The patch of the target that this nanobody covers is mostly helical, with a couple of loop positions at its edge. Greasy leucines, phenylalanines and valines sit there among acidic, basic and histidine side chains, so a binder has to satisfy both oil and charge. The target is ribonuclease VapC from Candidatus Gottesmanbacteria, the toxin half of a toxin-antitoxin pair.

Target sequence: MFVDTNIFVDFLRGRDDAVSFFESHQTAVKTSVIVELELIDGLKSKRDIAVLQKHLFGLFDITIIQINDEISAKAESIFKDYRHSHGISINDSLIAATAISIGEPLITHNKKHFSFIRGFQSVNPY

Starting nanobody, 113 residues: EVQLVESGGGVVQPGGSLRLSCVASRITYRLKLVAWYRQTPGNQRDWLATIFIEGLTFYADSVKGRFTVSRDNAKNTVYLQMNSLRPEDTALYYCRDFSRGYWGQGTLVTVSS

The two are predicted to dock like this:
């Protein structure tokens, strides 16, 4: 299950559907390093980063997918194809490229932010 | 089997304060990632606050500045300090452990107008 930032935010805010999602998919959750960095951007200190890494990502044994050459090249292509027509962001291009590279749909609230991308699937888990 | 146990509920006048406590029914079960919720009859449970074992906290906008979540790790206890209570804070208050999904049975808070 490849998961976007807004699902983690819902979990941290105690939304029942999000908490149930993580409980039901123990050890099966993957995410992008970009999503990890987006969550970190909302924190106030290095200590808070360590807490998040140990007690959210560690708690559910979440796999963090790094950006490699394949993902980088795919993200470049996606951004060039859709930036001016659909306003896709750099981060969303990298997240979508990662989902395509690992062959998994993106779990997200924001299906419309990605729906125009050819060869890509997204699912709203709620 | 582990259950969470809330305590500290009661009847209080508007403007008053209460401190709720959350413990595990087994002394060997360590609370790690805990959240507080409240529920009024016929409504969905509302999330209030989340606390990590090292003290990182998050709050719902509706209670920010009035409620404080805290913990004493030596006592394996999570607290919710509720100040400036209002009649609309009347509810059944729950804690939940996110590690294993355990809930408490709730403690009733009544703020009489």
């Amino acid at each position: 299950m490849f998961v976007d930032t807004n699902i983690f935010v819902d979990f941290l805010r105690g939304r029942d559907d999000a908490v149930s999602f993580f409980e039901s998919h123990q050890t099966a959750v993957k995410t992008s390093v970009i999503v990890e960095l987006e969550l970190i951007d909302g924190l106030k200190s290095k200590r808070d980063i360590a807490v998040l890494q140990k007690h959210l990502f560690g708690l559910f044994d979440i796999t963090i997918i790094q950006i490699n050459d394949e993902i980088s090249a795919k993200a470049e292509s996606i951004f060039k194809d859709y930036r001016h027509s659909h306003g896709i962001s750099i981060n969303d291009s990298l997240i979508a490229a990662t989902a395509i590279s690992i062959g998994e749909p993106l779990i997200t609230h924001n299906k419309k932010h990605f729906s125009f991308i050819r060869g890509f699937q997204s699912v709203n888990p709620y | 089997e582990v259950q969470l146990v809330e305590s500290g509920g009661g009847v209080v006048q508007p403007g008053g304060s209460l401190r709720l406590s959350c413990v595990a029914s087994r002394i060997t079960y360590r609370l790690k990632l805990v959240a507080w919720y409240r529920q009024t009859p016929g409504n969905q449970r509302d999330w209030l606050a989340t606390i990590f074992i090292e003290g990182l906290t998050f709050y719902a906008d509706s209670v920010k500045g009035r409620f404080t979540v805290s913990r004493d790790n030596a006592k394996n206890t999570v607290y919710l300090q509720m100040n400036s209570l209002r009649p609309e804070d009347t509810a059944l208050y729950y804690c939940r452990d996110f590690s294993r999904g355990y809930w408490g049975q709730g403690t009733l808070v009544t703020v009489s107008s």

On the target, the residues to keep in mind are Phe11, Leu12, Arg13, Gly14, Asp16, Val19 and Glu23, then Leu43, Arg47, Asp48, Val51, Leu52, Lys54, His55, Leu56, Leu59 and Phe60. Nothing here was measured: the structures are models, and the effect of each sequence change was inferred from how a structure prediction model judged the interface. The starting nanobody had no reliably predicted placement on the target, so its own contacts can't be described.

Step 1 tested L56I, in CDR2 of the nanobody. The substitution is computed to be unfavorable, and the starting design remained the current lead. Leucine and isoleucine are equally greasy and differ only in where they branch. Neither version was placed reliably, so there are no contacts to explain the drop.

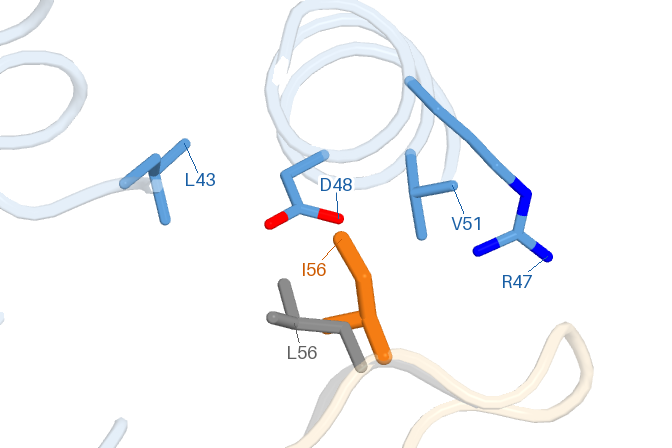
Close-up of L56I, with the old side chain in gray, the new one in orange and target residues Leu43, Arg47, Asp48 and Val51 in blue. The close-ups each come from a single predicted structure, whose polar contacts are dashed; the description keeps to bonds found in a majority of the models.

Step 2 combined L33A in CDR1 with L56I in CDR2, again on the starting design. The pair is predicted to bind more weakly than the current lead, which was kept. L33A trims a large greasy side chain to a single methyl group, which usually costs contact area. With no dependable placement before or after, though, that stays a general expectation, and the two substitutions can't be told apart.

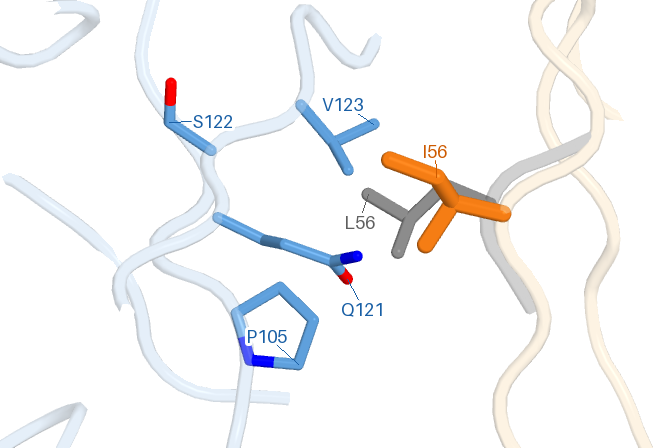
Close-up of L56I from the L33A/L56I variant, with the old binder laid onto the new pose and target residues Pro105, Gln121, Ser122 and Val123 drawn.

Step 3 was F98L, in CDR3. This one is computed to be strongly favorable, and it became the current lead. It also came with a confidently predicted placement, the first so far. In it, the nanobody's Leu98 rests against the target's Phe11 and Gly14. A plausible reading is that the smaller, flexible leucine fits this spot better than a bulky aromatic ring, although the old Phe98 had no trustworthy pose to compare with.

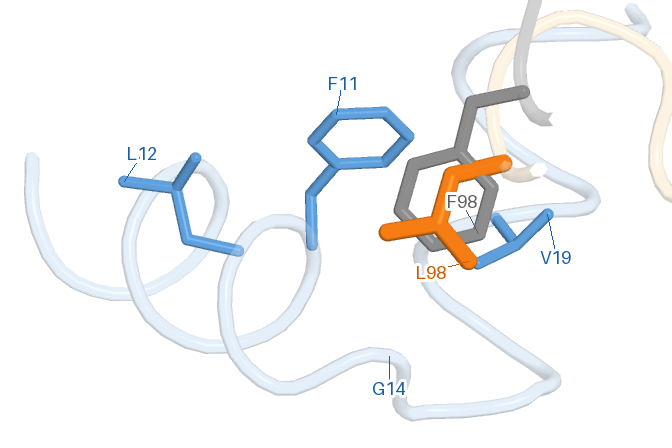
Close-up of F98L, with target residues Phe11, Leu12, Gly14 and Val19 drawn.

Step 4 took the new lead and tried R100N, also in CDR3. It is predicted to bind more weakly, so the lead was unchanged. Arg100 only grazed the target's Glu23, and Asn100 does the same, so the contacts hardly account for the difference. The likeliest reason is charge: arginine is positive and can attract an acidic glutamate, while asparagine is neutral.

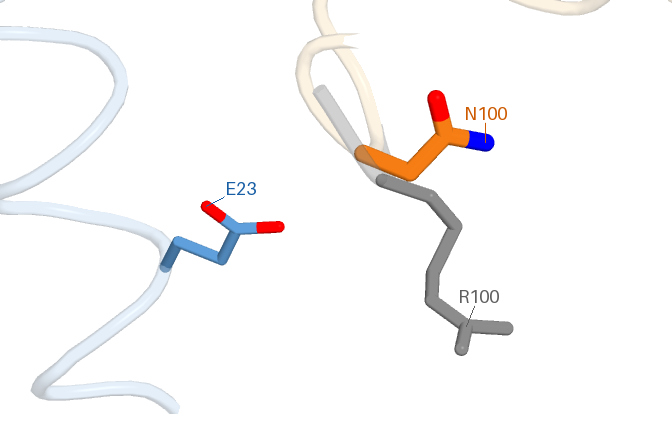
Close-up of R100N, with target residue Glu23 drawn.

Step 5 stayed at that position with R100Q. Again the substitution is computed to be unfavorable, and the lead stood. Gln100 is longer than asparagine but just as neutral, and it too makes only marginal contact with the target's Glu23. Two neutral amides of different length both falling short fits the idea that the positive charge matters here.

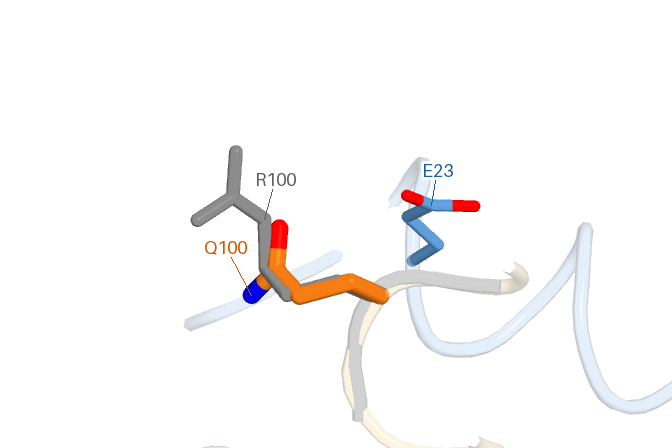
Close-up of R100Q, with target residue Glu23 drawn.

Step 6 moved to CDR2 with F52R/I53R. The double substitution is predicted to bind far more weakly, and it was dropped. In the lead, the nanobody's Phe52 nestled among the target's Leu12, Val51, His55 and Leu56, while Ile53 lay against His55. With two arginines there, the predicted placement was no longer reliable. Putting positive charge where greasy side chains had been buried is a reasonable explanation, but the pair doesn't show which arginine did more harm.

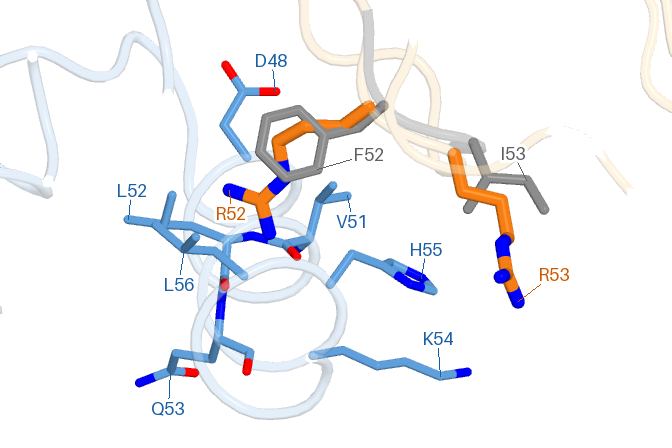
Close-up of F52R/I53R, with the variant laid onto the earlier design's pose and target residues Asp48, Val51, Leu52, Gln53, Lys54, His55 and Leu56 drawn.

Step 7 paired I53E in CDR2 with L98F in CDR3, the latter restoring the original residue. The combination is computed to be highly unfavorable, so the lead kept both Ile53 and Leu98. The contacts of Ile53 with the target's His55, and of Leu98 with Phe11 and Gly14, could no longer be assigned with confidence. Step 3 already showed a large difference between Phe and Leu at position 98, so the reversion alone could explain much of this. What I53E adds is unknown.

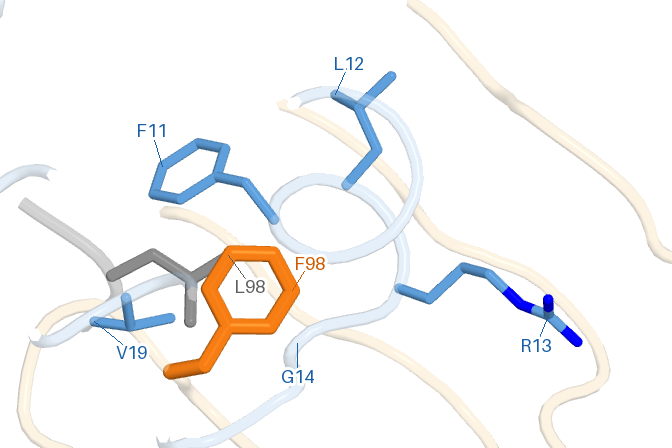
Close-up of L98F from the I53E/L98F variant, with target residues Phe11, Leu12, Arg13, Gly14 and Val19 drawn.

Step 8 was T50D, in CDR2. It is predicted to bind much more weakly than the current lead, which carried on unchanged. The side chain of Thr50 hydrogen-bonded to the backbone of the target's Leu12. Aspartate is charged and bulkier, and with it the predicted placement fell apart. The small, neutral hydroxyl side chain appears to be what this spot accepts.

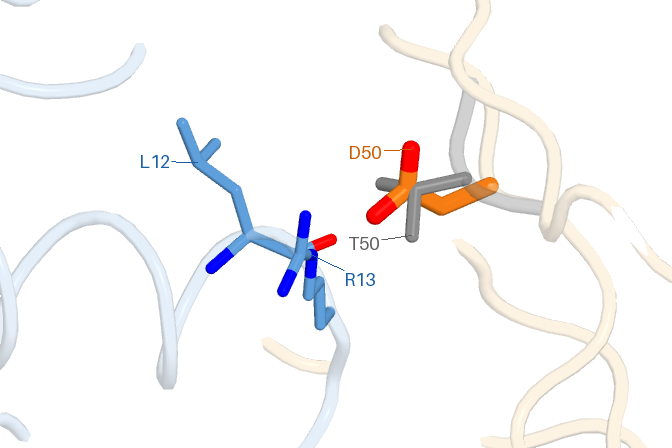
Close-up of T50D, with target residues Leu12 and Arg13 drawn.

Step 9 tried F52Y, which adds just one hydroxyl group to an aromatic ring in CDR2. Small as it looks, the substitution is computed to be very unfavorable, and Phe52 stayed. Phe52 had been in contact with the target's Leu12, Val51, His55 and Leu56, and Tyr52 had no dependable pose. The probable cause is a polar group placed in mostly greasy surroundings.

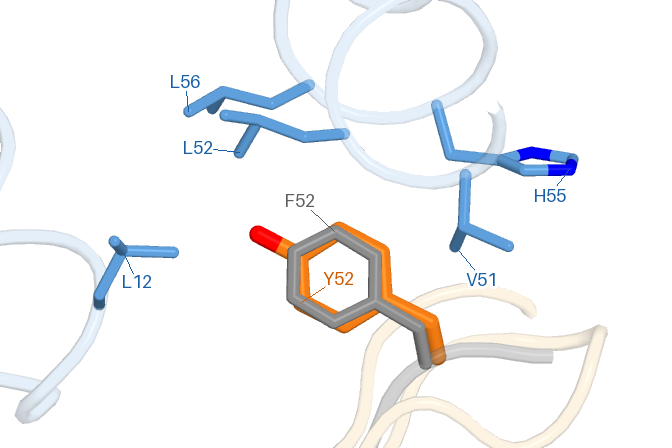
Close-up of F52Y, with target residues Leu12, Val51, Leu52, His55 and Leu56 drawn.

Step 10 put F52Y together with L56I, both in CDR2. The pair is predicted to bind far more weakly, and the lead was retained. Besides the Phe52 contacts, it put at stake those of the nanobody's Leu56 with the target's Leu43, Asp48 and Val51, and neither set survived in a trustworthy form. Since F52Y was already badly unfavorable alone, this step says little about L56I.

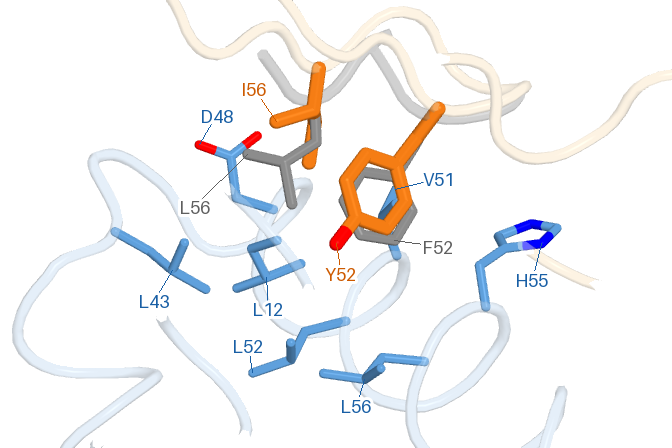
Close-up of F52Y/L56I, with target residues Leu12, Leu43, Asp48, Val51, Leu52, His55 and Leu56 drawn.

Step 11 was I53Y, next door in CDR2. It is computed to be unfavorable, though not as severely as F52Y, and Ile53 was kept. Ile53 leaned on the target's His55, whereas Tyr53 made no lasting contact with the target. Probably the larger, more polar side chain doesn't settle where the compact greasy one did.

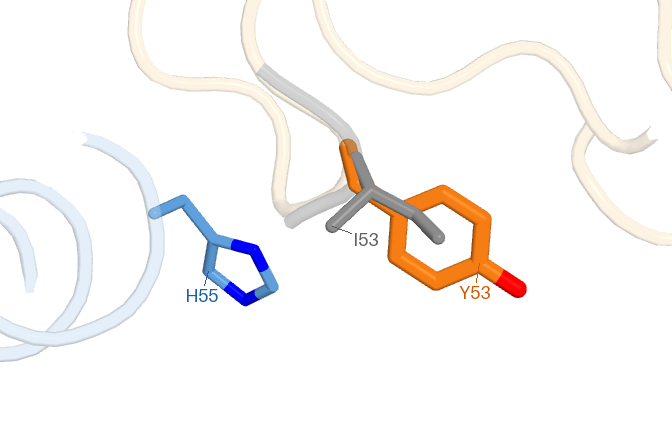
Close-up of I53Y, with target residue His55 drawn.

Step 12 was R96E, at the start of CDR3. The substitution is predicted to weaken binding greatly, leaving the lead as it was. Arg96 formed a salt bridge with the target's Asp16 and also lay against Val19. Glutamate reverses the charge, so attraction to Asp16 would become repulsion, and the confident placement disappeared.

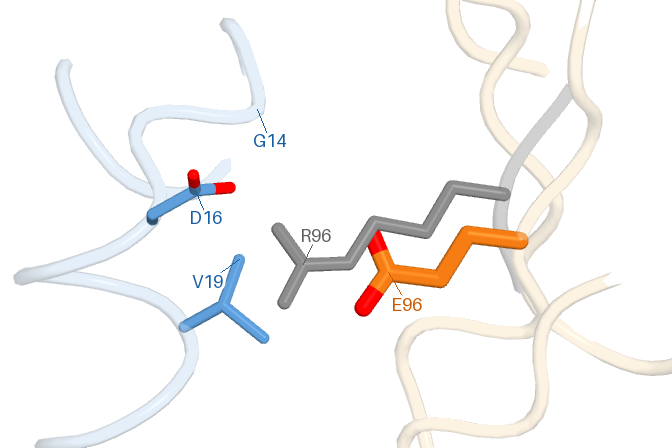
Close-up of R96E, with target residues Gly14, Asp16 and Val19 drawn.

Step 13 joined L33Y in CDR1 to F52Y in CDR2. Together they are computed to be strongly unfavorable, and neither was carried forward. The nanobody's Leu33 had touched the target's Phe11, and Phe52 had its cluster of greasy neighbors; both sets of contacts lost their reliable pose. F52Y was enough to cause a large loss by itself, so the share due to L33Y can't be read from this result.

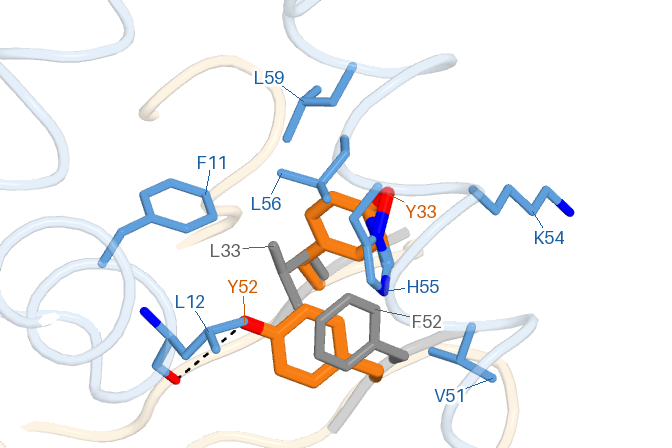
Close-up of L33Y/F52Y, with target residues Phe11, Leu12, Val51, Lys54, His55, Leu56 and Leu59 drawn.

Step 14 combined F58Y, at the end of CDR2, with G101L in CDR3. The double substitution is predicted to bind much more weakly, so the lead held. This time the contacts can be followed. Phe58 had touched the target's Leu12 and Leu43, and Tyr58 kept only Leu12. Gly101 had merely brushed Glu23, while Leu101 pressed against it. A greasy side chain beside a charged one is a poor match, and tyrosine is more polar than phenylalanine, but the step doesn't separate the two effects.

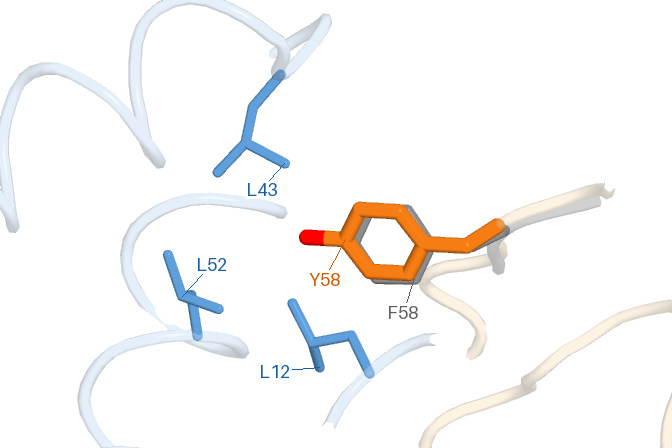
Close-up of F58Y from the F58Y/G101L variant, with target residues Leu12, Leu43 and Leu52 drawn.

Step 15 paired L56I in CDR2 with R96F in CDR3. It is computed to be highly unfavorable, and the lead didn't change. Leu56 had been against the target's Leu43, Asp48 and Val51, and Arg96 had held Asp16 and touched Val19. None of this remained in a confident pose. Phenylalanine can't form a salt bridge, which may explain much of the loss, though L56I could have contributed.

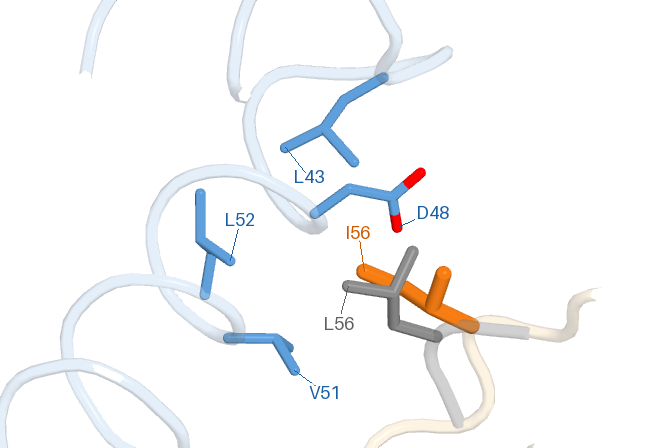
Close-up of L56I from the L56I/R96F variant, with target residues Leu43, Asp48, Val51 and Leu52 drawn.

Step 16 was K32R, in CDR1. The substitution is predicted to bind more tightly, and it became the current lead. Lys32 had no stable contact with the target; Arg32 just reaches His55. Both residues are positively charged, and arginine is the larger, with more ways to hydrogen-bond. Such a slight new contact doesn't really explain the gain.

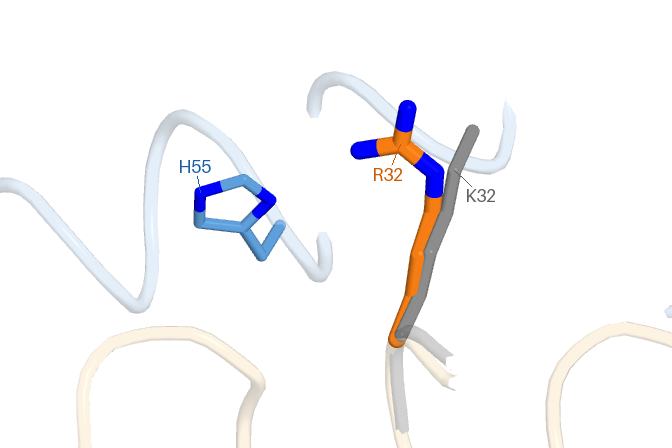
Close-up of K32R, with target residue His55 drawn.

Step 17 returned to CDR2 with T50H, now on the Arg32 lead. It is computed to be very unfavorable, so Thr50 remained. As with aspartate, the threonine side chain's hydrogen bond to the backbone of the target's Leu12 was lost along with the reliable placement. Histidine can hydrogen-bond too, so size is the likelier problem: both failed replacements are bulkier than threonine.

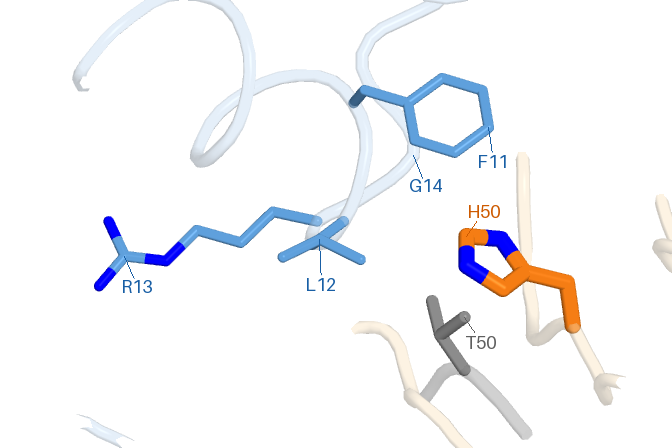
Close-up of T50H, with target residues Phe11, Leu12, Arg13 and Gly14 drawn.

Step 18 brought in L33I in CDR1 and S99T in CDR3 together. The pair is predicted to bind more tightly, and both substitutions were carried forward in a new lead. Ile33 kept the contact with the target's Phe11 and added Leu59, which Thr99 also touches, as Ser99 had. Elsewhere, the nanobody's Glu54 gained a salt bridge with the target's Lys54 and a hydrogen bond to His55, while its Leu56 let go of Leu43. More greasy contact near Leu59 may have helped, but the credit can't be divided between the two.

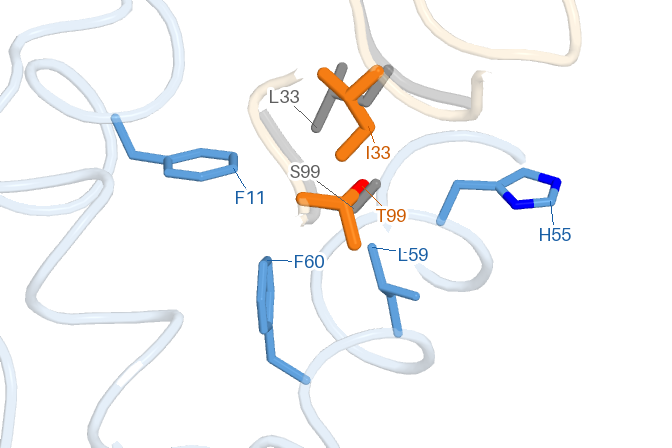
Close-up of L33I/S99T, with target residues Phe11, His55, Leu59 and Phe60 drawn.

Step 19 paired I33L, which restores the earlier CDR1 residue, with R96Q in CDR3. This is computed to be strongly unfavorable, and the lead kept Ile33 and Arg96. Leu33 touched the target's Phe11 but no longer Leu59. Gln96 only skimmed Gly14, Asp16 and Val19. The nanobody's Arg45 picked up a salt bridge with Asp16, and its Leu56 exchanged Leu52 for Leu43, yet neither made up the loss. Glutamine's missing charge is a likely factor, though the reversion at 33 came with it.

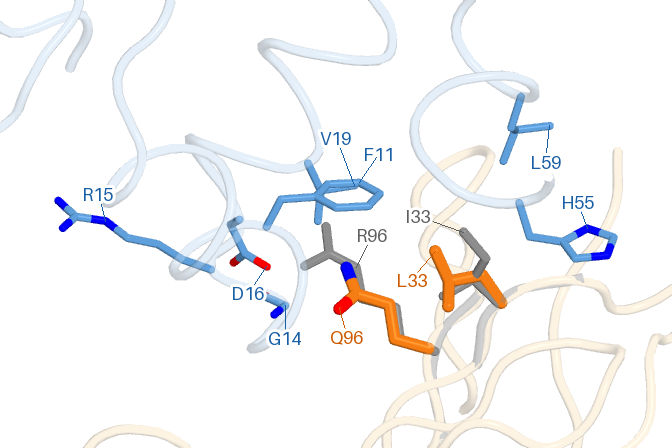
Close-up of I33L/R96Q, with target residues Phe11, Gly14, Arg15, Asp16, Val19, His55 and Leu59 drawn.

The overall best design is therefore the lead from step 18, which differs from the start by K32R, L33I, F98L and S99T. It is predicted to bind far more tightly than the starting nanobody, with a confidently modelled interface.

Final nanobody: EVQLVESGGGVVQPGGSLRLSCVASRITYRLRIVAWYRQTPGNQRDWLATIFIEGLTFYADSVKGRFTVSRDNAKNTVYLQMNSLRPEDTALYYCRDLTRGYWGQGTLVTVSS

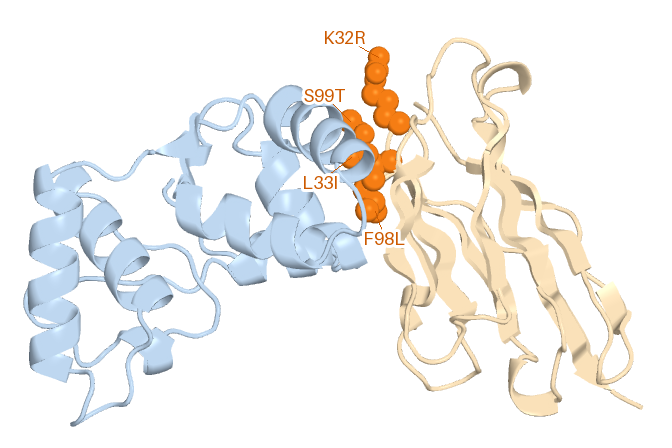
The whole final complex, with the target in pale blue, the binder in pale orange and the side chains that differ from the start as orange spheres.

What does this target want from a binder? The predictions favor a greasy center with charges matched around it. In CDR2, position 52 wants phenylalanine against the target's Leu12, Val51, His55 and Leu56, and even tyrosine is heavily penalized. Position 53 favors isoleucine over tyrosine; charged residues there were tried only in losing pairs. Position 50 wants a small side chain that can hydrogen-bond, as threonine does to the backbone of Leu12, and not aspartate or histidine. Leu56 and Phe58 look worth keeping, but the evidence is weaker: L56I was tested alone only before there was a reliable pose, and F58Y only alongside G101L.

In CDR3, leucine at 98 is clearly preferred to phenylalanine. Position 96 wants arginine facing Asp16: glutamate was very unfavorable alone, and the uncharged replacements lost in pairs. Arginine at 100 is also favored over neutral amides, and in the final model it forms a salt bridge with Glu23. In CDR1, arginine beats lysine at 32 for reasons the contacts don't settle, and isoleucine at 33 did well together with threonine at 99. Glu54 adds a salt bridge with Lys54, while Tyr37 and Trp47 in the framework touch Gly14 and Arg13; none of these three was varied. The things to avoid, by these predictions, are polar or charged groups in the greasy center, bulk at position 50, and loss of positive charge opposite Asp16 and Glu23.